# Substitutions in a nanobody against RNA 2',3'-cyclic phosphodiesterase

Target, the Intrasporangiaceae RNA 2',3'-cyclic phosphodiesterase: MRAFVAVLPPDAAVVDLDDFLEPRRDVEGPRWSPPGQWHVTLAFLADVPEYVVEPLVEAVGAAAARHPRSRLALAGGGCFPDVTSARLLWAGVDGGDALTPLAHGVRMACAHAGGAPDGGRFRPHLTLARFPRPVEASRWVRVLDTYRGPSWEAAEVVVVQSHLPRERGHRPRHDVLARLPLGAGGVSPPRPS

Starting nanobody (VHH): QVQLQESGGGLVQAGGSLRLSCAASEHTSSFFAIGWFRQAPGKEREFVAAIFFNEDLTYYADSVKGRFTISRDNAKRTQYLQMSSLKPEDTAVYYCAASERMSSLLRERSYGYWGQGTQVTVSS

Structure prediction before any mutation:
Amino acid sequence: MRAFVAVLPPDAAVVDLDDFLEPRRDVEGPRWSPPGQWHVTLAFLADVPEYVVEPLVEAVGAAAARHPRSRLALAGGGCFPDVTSARLLWAGVDGGDALTPLAHGVRMACAHAGGAPDGGRFRPHLTLARFPRPVEASRWVRVLDTYRGPSWEAAEVVVVQSHLPRERGHRPRHDVLARLPLGAGGVSPPRPS
Amino acid sequence: QVQLQESGGGLVQAGGSLRLSCAASEHTSSFFAIGWFRQAPGKEREFVAAIFFNEDLTYYADSVKGRFTISRDNAKRTQYLQMSSLKPEDTAVYYCAASERMSSLLRERSYGYWGQGTQVTVSS
Repeated sequence: MRAFVAVLPPDAAVVDLDDFLEPRRDVEGPRWSPPGQWHVTLAFLADVPEYVVEPLVEAVGAAAARHPRSRLALAGGGCFPDVTSARLLWAGVDGGDALTPLAHGVRMACAHAGGAPDGGRFRPHLTLARFPRPVEASRWVRVLDTYRGPSWEAAEVVVVQSHLPRERGHRPRHDVLARLPLGAGGVSPPRPS
Repeated sequence: QVQLQESGGGLVQAGGSLRLSCAASEHTSSFFAIGWFRQAPGKEREFVAAIFFNEDLTYYADSVKGRFTISRDNAKRTQYLQMSSLKPEDTAVYYCAASERMSSLLRERSYGYWGQGTQVTVSS
């Protein structure tokens, strides 16, 4: 099965960004991700054997419990692969640097359970839209650079099954398999003597 | 230090197929993208295709779209360029490259890691 582990923005953050995008959404070009599917991916798994799913959820839960909660906000944005020829538009994540140890721990947990997570660099972002044909996206990036949303405490990670559409142009379906708490708030590191 | 090595080049007749491979010498979690570039005799090096980690996204130059497919095998630390319906115009040295950057990924200057290149020759 196709799966990912993610942090989900709360309803308040989703509504704020959706309201910001609303007057700009009704244009030709972008294929917008539904706000109900918005997420910040920590680990992506293209193919997980069904018998691995329960051990994977357990391992991710153990990893999540060892990592502190962190404060995030959606802010700014960018695109891939290039502003002059973009295929994907994303929102930035203020505070997302704090997710890097969590993402690494989650990816290792997935690998030890028998998953095969993507090994690329963790770069916190939230995918907003895809473009069927590459577009010049500098206007979109400038618009997103003006956006700053409400902050929230990331208190859990989710394991999501993604079902690819059978027909071209349709959206994947997402099923949440587990919600796994992060640890209690972190303790400050000891000061050097 | 990470080294990239291409393989799979050779001589093929027009309409034929080849699969190029790009292997990394060691595991690295620092790459955001793997790209393929090519350089024909007397021409500047040009972008061919790229694959991006964690986004399930690929991008192709117009001249190869529909004929070439880029893919990866994470367990083997290897990326592939499957080339089909080859034309004499595809004759070039093909380079794999890797980038740690999230932007300007169609430009060769954004790629800090390069293989030595593999020759592909398509005869008519």

The site combines a nonpolar patch (target F80, P81, L88 and W90), several arginines (R2, R87, R123 and R130) and a glycine-containing loop from D118 to R121. The binder's CDR1 meets that loop, CDR2 spans the loop and the patch, and CDR3 lies around target P81. Numbering is sequential along each chain, with no antibody scheme, and every substitution is in the binder. All structures and outcomes here are computed, and none rests on a binding measurement.

1. The first design makes S29->N in CDR1 and D56->E in CDR2. S29 shares a backbone hydrogen bond with target R121, and D56 forms a salt bridge with target R2. Predicted affinity is about the same, so the starting design stays. Both interactions persist and E56 also reaches target F44, probably a neutral exchange because the backbone and the negative charge are preserved.

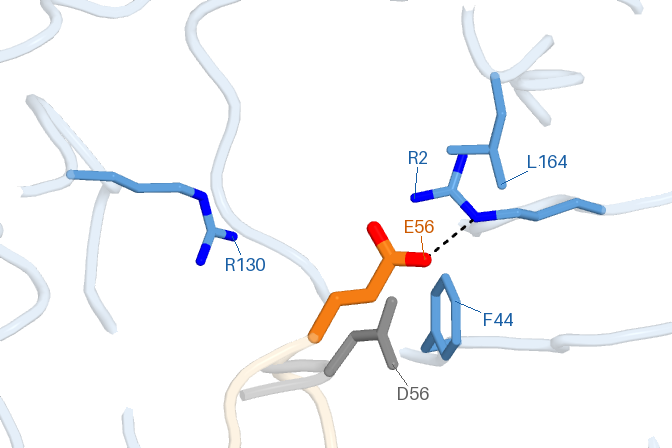
D56->E beside target R2, F44 and R130, with the old side chain gray, the new one orange and target residues blue. Here and below, any dashes link polar atoms that lie close in one sampled model; the discussion ignores those that don't recur across predictions.

2. F53->L in CDR2 is paired with S103->Y in CDR3. F53 rests against target G120, while S103 only grazes target P81. The design ranks worse and is set aside. It has no reliably modelled pose, so contacts cannot show whether the lost ring at 53 or the added bulk at 103 is responsible.

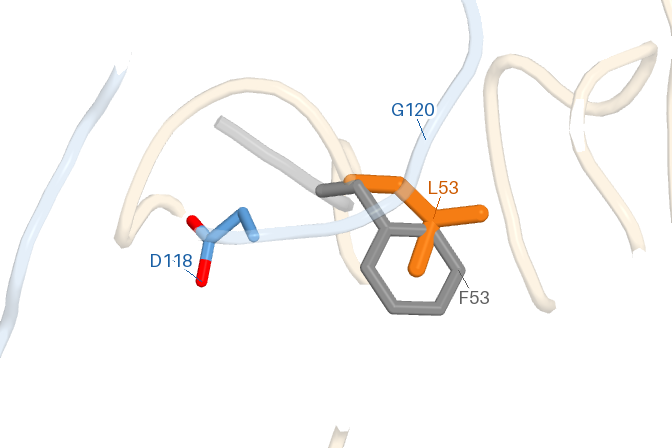
F53->L near target D118 and G120.

3. N54->D and Y59->L both alter CDR2. N54 hydrogen-bonds to target D118 and to the backbone of G120 and R121; Y59 lies against target P81, R87 and P134 and bonds to S85. The result is a poorer predicted binder, and neither substitution is kept. Its placement is uncertain. Aspartate would lose the amide's hydrogen-bond donor and bring negative charge near target D118, while leucine offers less surface than tyrosine.

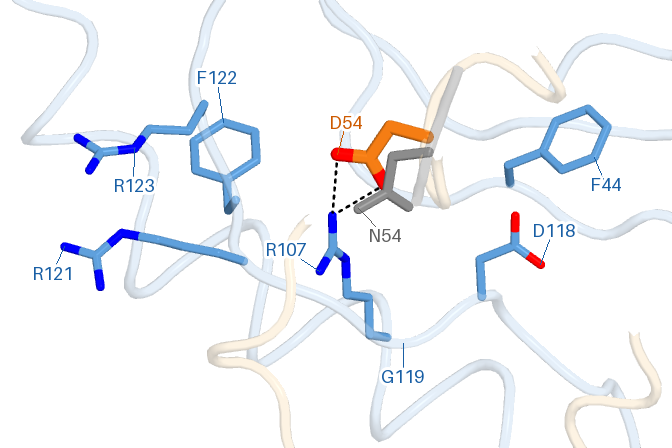
N54->D among target R107, D118, G119 and R121.

4. F52->M in CDR2 accompanies M102->Q in CDR3. F52 touches target P81, and M102 sits against target F80, W90 and R123. Predicted affinity is higher, making this the best design so far. M52 now contacts target F80, and Q102 stays against F80 while hydrogen-bonding to the backbone of target C79 and P81. Those bonds may outweigh others that disappear, including binder E55 to target T127 and binder Y59 to target S85, though neither substitution is tested alone.

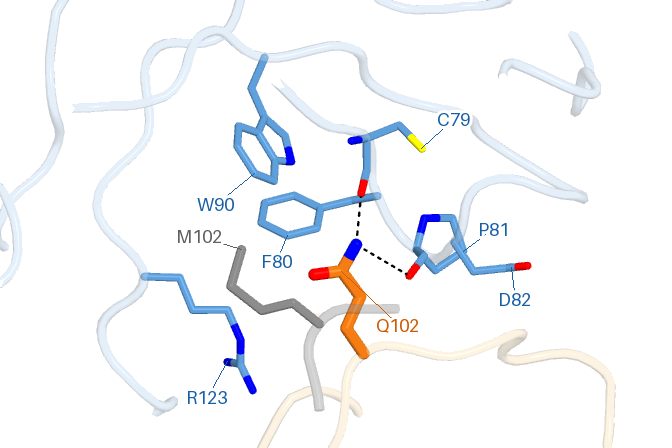
M102->Q with target C79, F80, P81, W90 and R123.

5. With M52 and Q102 in place, the next design makes F53->V and L57->R in CDR2. F53 covers target G119 and G120, and L57 lies against target R87 and L88. It ranks far worse and is dropped. No dependable pose emerges, but arginine could be repelled by target R87, and valine may be too short to cover the glycines.

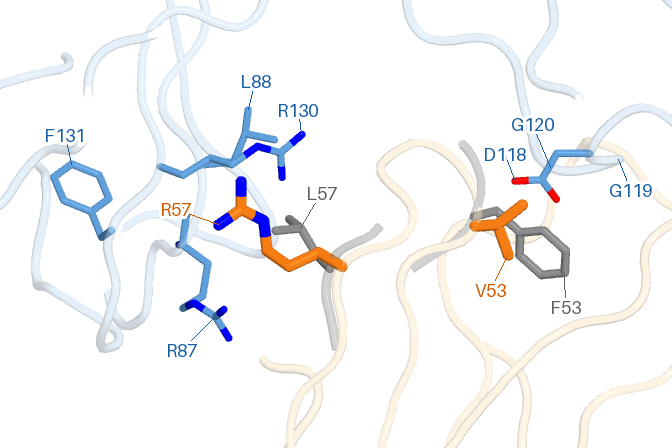
L57->R and F53->V laid onto the earlier design's pose, near target R87, L88, G119 and G120.

6. F53->L returns, this time with S104->E in CDR3. F53 contacts target G119 and G120, whereas S104 only brushes target D82 and S85. The ranking is essentially unchanged, and the best design so far stands. L53 still touches target G120, and E104 remains peripheral. Leucine appears tolerable here, which casts suspicion on S103->Y in design 2, although the background differs.

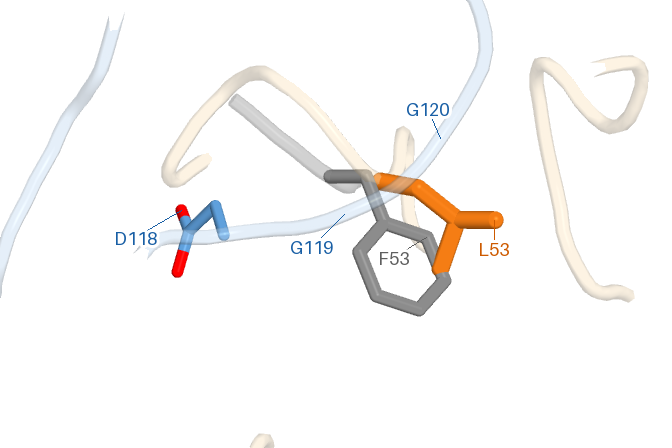
F53->L beside target D118, G119 and G120.

7. T28->Q in CDR1 is combined with F53->N. T28 makes marginal contact with target G120, on the glycine pair that F53 covers. The combination is expected to reduce affinity greatly and is discarded. The complex cannot be modelled with confidence. A plausible cause is that small, polar asparagine cannot replace a broad nonpolar surface against the glycines, though Q28 may contribute.

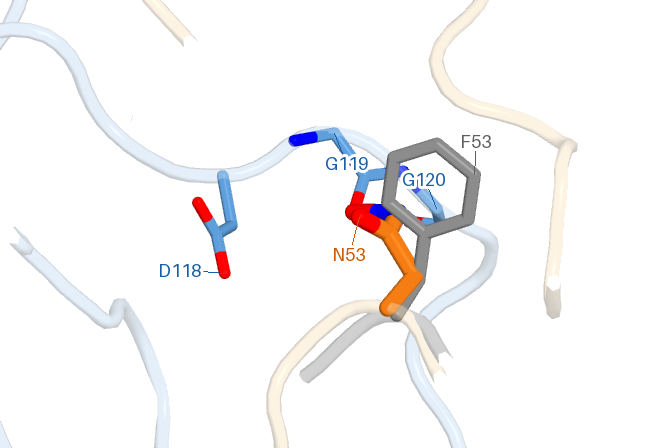
F53->N facing target D118, G119 and G120.

8. This design makes S29->D and the reversion M52->F. S29 pairs through its backbone with target R121, and M52 touches target F80. Predicted affinity is lower, so S29 and M52 stay. With no trustworthy pose, the cause is open: the reversion may undo part of the gain in design 4, or aspartate may disturb CDR1.

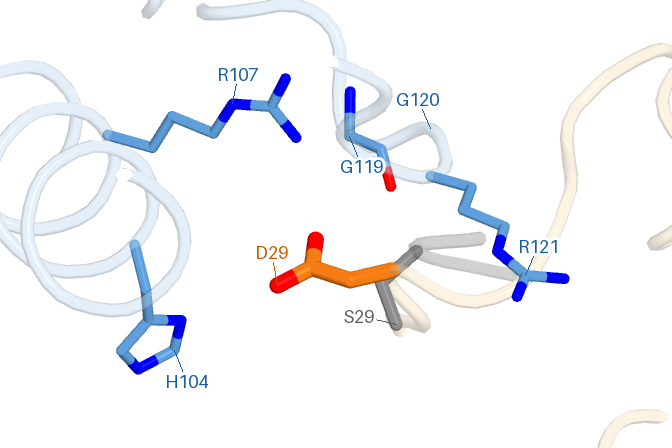
S29->D near target H104, R107, G120 and R121.

9. E55->K and L57->F change the middle of CDR2. E55 contacts target F80 and L88, hydrogen-bonds to H125 and forms a salt bridge with R130; L57 meets target R87 and L88. The pair is computed to be strongly unfavorable and is not retained. The binder's position is unresolved, but lysine would turn attraction to target R130 into repulsion, and phenylalanine may not fit the space leucine fills.

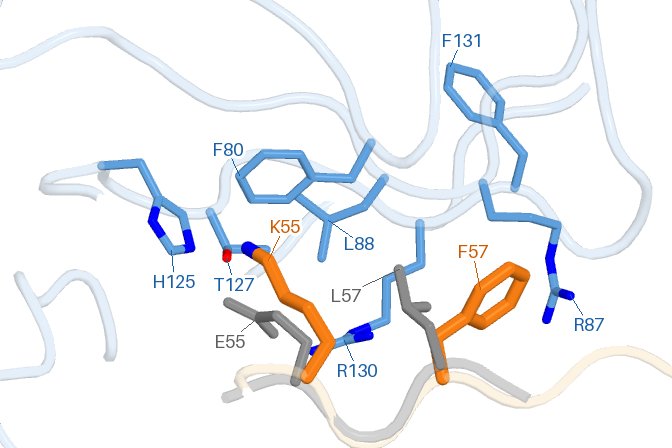
E55->K and L57->F laid onto the earlier design's pose, with target F80, R87, L88, H125 and R130.

10. T28->D comes with Y59->W. T28 scarcely reaches target G120, and Y59 rests on target P81 and R87. This is a far better predicted binder, and both substitutions are carried forward. D28 forms a backbone-to-backbone hydrogen bond with target G120, while W59 keeps the same partners. The larger ring may cover the proline and arginine more fully, and aspartate may suit the positively charged site, but their shares cannot be separated.

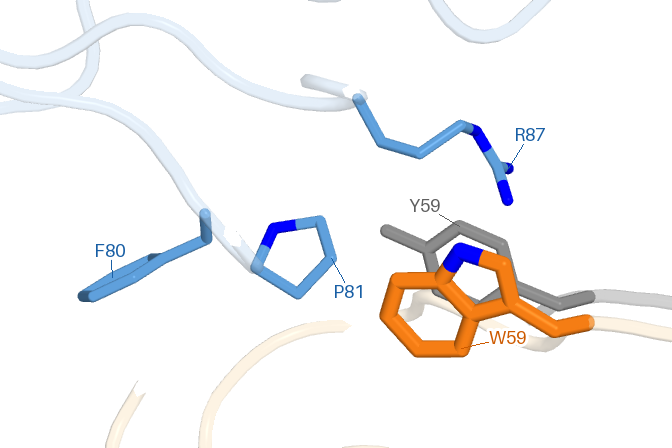
Y59->W with target F80, P81 and R87.

11. S103->G and S104->T are neighbors in CDR3. S103 has a backbone hydrogen bond with target P81, and S104 lightly touches target D82. Together they are expected to enhance affinity, and this becomes the best design so far. G103 keeps the backbone bond, and T104 gains a hydrogen bond to target D82. Glycine may let the loop adjust while branched threonine holds its hydroxyl in position.

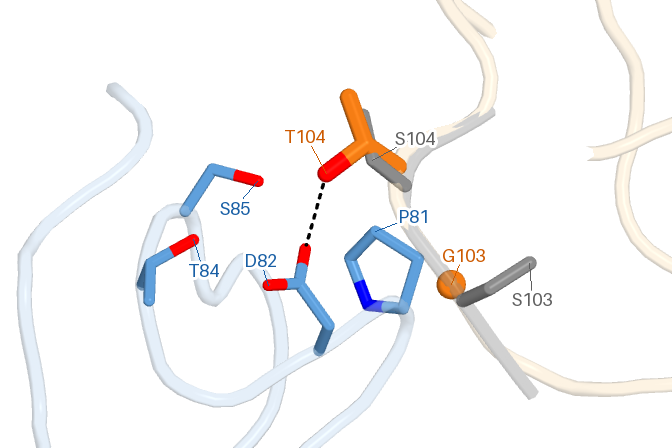
S103->G and S104->T beside target P81, D82, T84 and S85.

12. The reversion T104->S is joined by E108->D, also in CDR3. T104 bonds to target D82, and E108 has no consistent partner on the target. Predicted affinity is about level, so T104 and E108 remain. S104 loses the hydrogen bond and D108 stays unengaged. Unless the two changes offset each other, that bond seems to matter little, and G103 may account for more of the preceding gain.

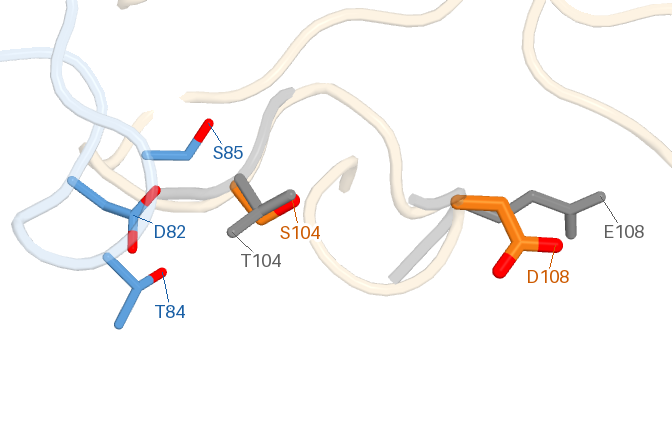
T104->S and E108->D, shown with target D82, T84 and S85.

13. F53->L is now paired with L57->P. F53 lies over target G119 and G120, and L57 against target R87 and L88. Predicted affinity is much lower, and the design is dropped. There is no reliable pose to inspect. Since L53 is tolerated in design 6, proline is the likelier cause: it constrains the backbone just where binder T58 hydrogen-bonds to target R87.

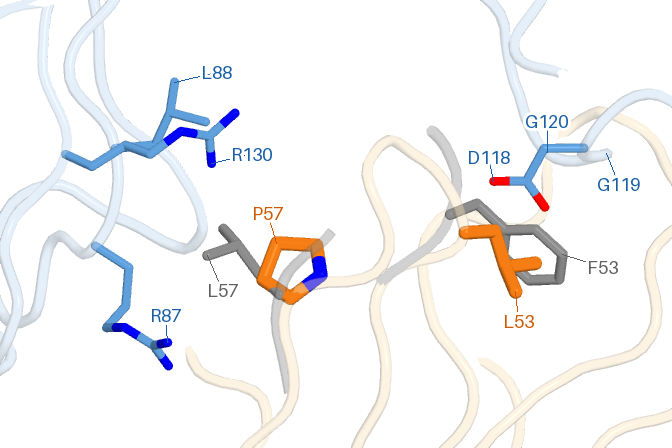
L57->P and F53->L laid onto the earlier design's pose, beside target R87, L88, G119 and G120.

14. F53->S and D56->Q replace the ring on target G119 and G120 and the carboxylate paired with target R2. The design is a far poorer predicted binder and is not kept. Its contacts cannot be assigned with confidence. Serine would give up most of the packing surface and glutamine the charge, and either loss could matter.

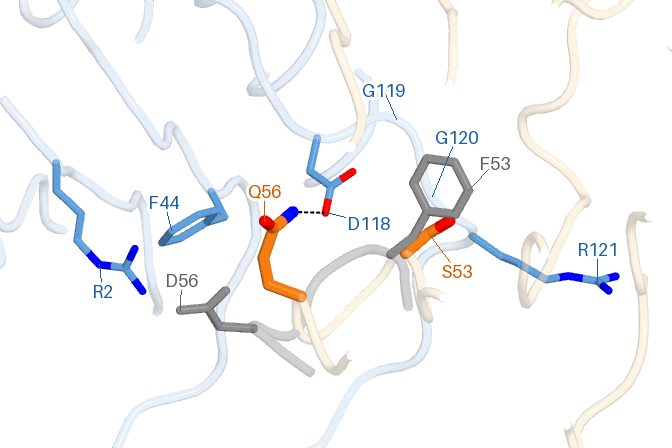
F53->S and D56->Q near target R2, F44, G119 and G120.

15. L57->I and T58->V alter adjacent CDR2 residues. L57 contacts target R87 and L88, and the backbone of T58 bonds to target R87. The design ranks far worse, leaving the best design so far in place. Both new residues keep those contacts, which therefore do not explain the drop. Isoleucine's different branching or the loss of threonine's hydroxyl might affect the shape of CDR2.

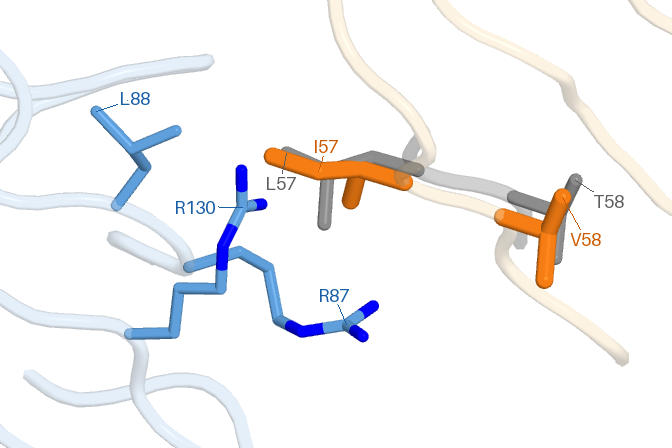
L57->I and T58->V with target R87, L88 and R130.

16. N54->F is combined with L57->T. N54 now hydrogen-bonds to target R107, to the backbone of G119 and R121, and through its own backbone to D118; L57 touches target R87 and L88. The substitutions are computed to be highly unfavorable and are discarded. No convincing pose is found. Phenylalanine cannot make the amide's hydrogen bonds, and threonine would shrink the nonpolar contact at 57.

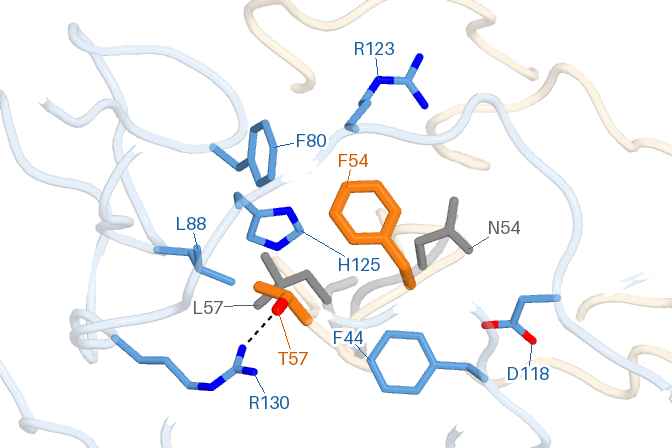
N54->F and L57->T among target F80, L88, D118, R123 and R130.

The best design overall is design 11, which carries T28->D, F52->M, Y59->W, M102->Q, S103->G and S104->T. It ranks far better than the start, and its interface is predicted with confidence.

Final sequence: QVQLQESGGGLVQAGGSLRLSCAASEHDSSFFAIGWFRQAPGKEREFVAAIMFNEDLTWYADSVKGRFTISRDNAKRTQYLQMSSLKPEDTAVYYCAASERQGTLLRERSYGYWGQGTQVTVSS

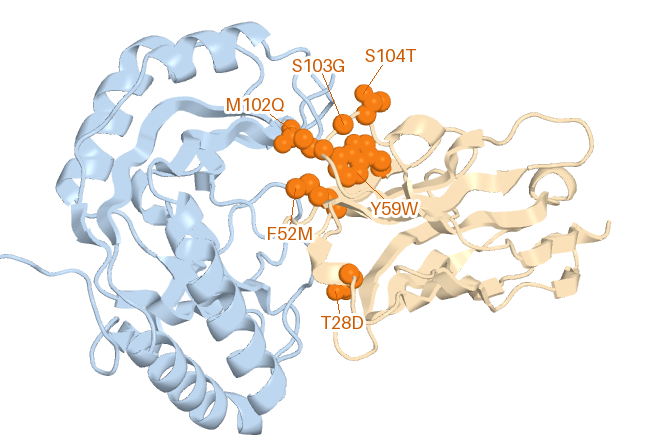
The whole final complex, with the target pale blue, the binder pale orange and side chains that differ from the start as orange spheres.

The predictions favor a binder that preserves the core of CDR2: a sizeable nonpolar residue at 53 (phenylalanine, or possibly leucine) over the target's glycines, N54 bonding to the same loop, acidic E55 and D56 facing target R130 and R2, and L57 and T58 beside target R87. Around that core they favor M52 with Q102 at target F80 and the nearby backbone, D28 with W59 at target G120 and at P81 and R87 respectively, and G103 followed by threonine or serine near target D82.

The predictions disfavor designs with small or polar residues at binder position 53, replacement of N54, or loss of negative charge at 55 or 56, and they suggest caution with bulk at 103. Every design that replaces L57 ranks far worse, even with isoleucine. Because all substitutions come in pairs, these preferences for single positions remain inferences.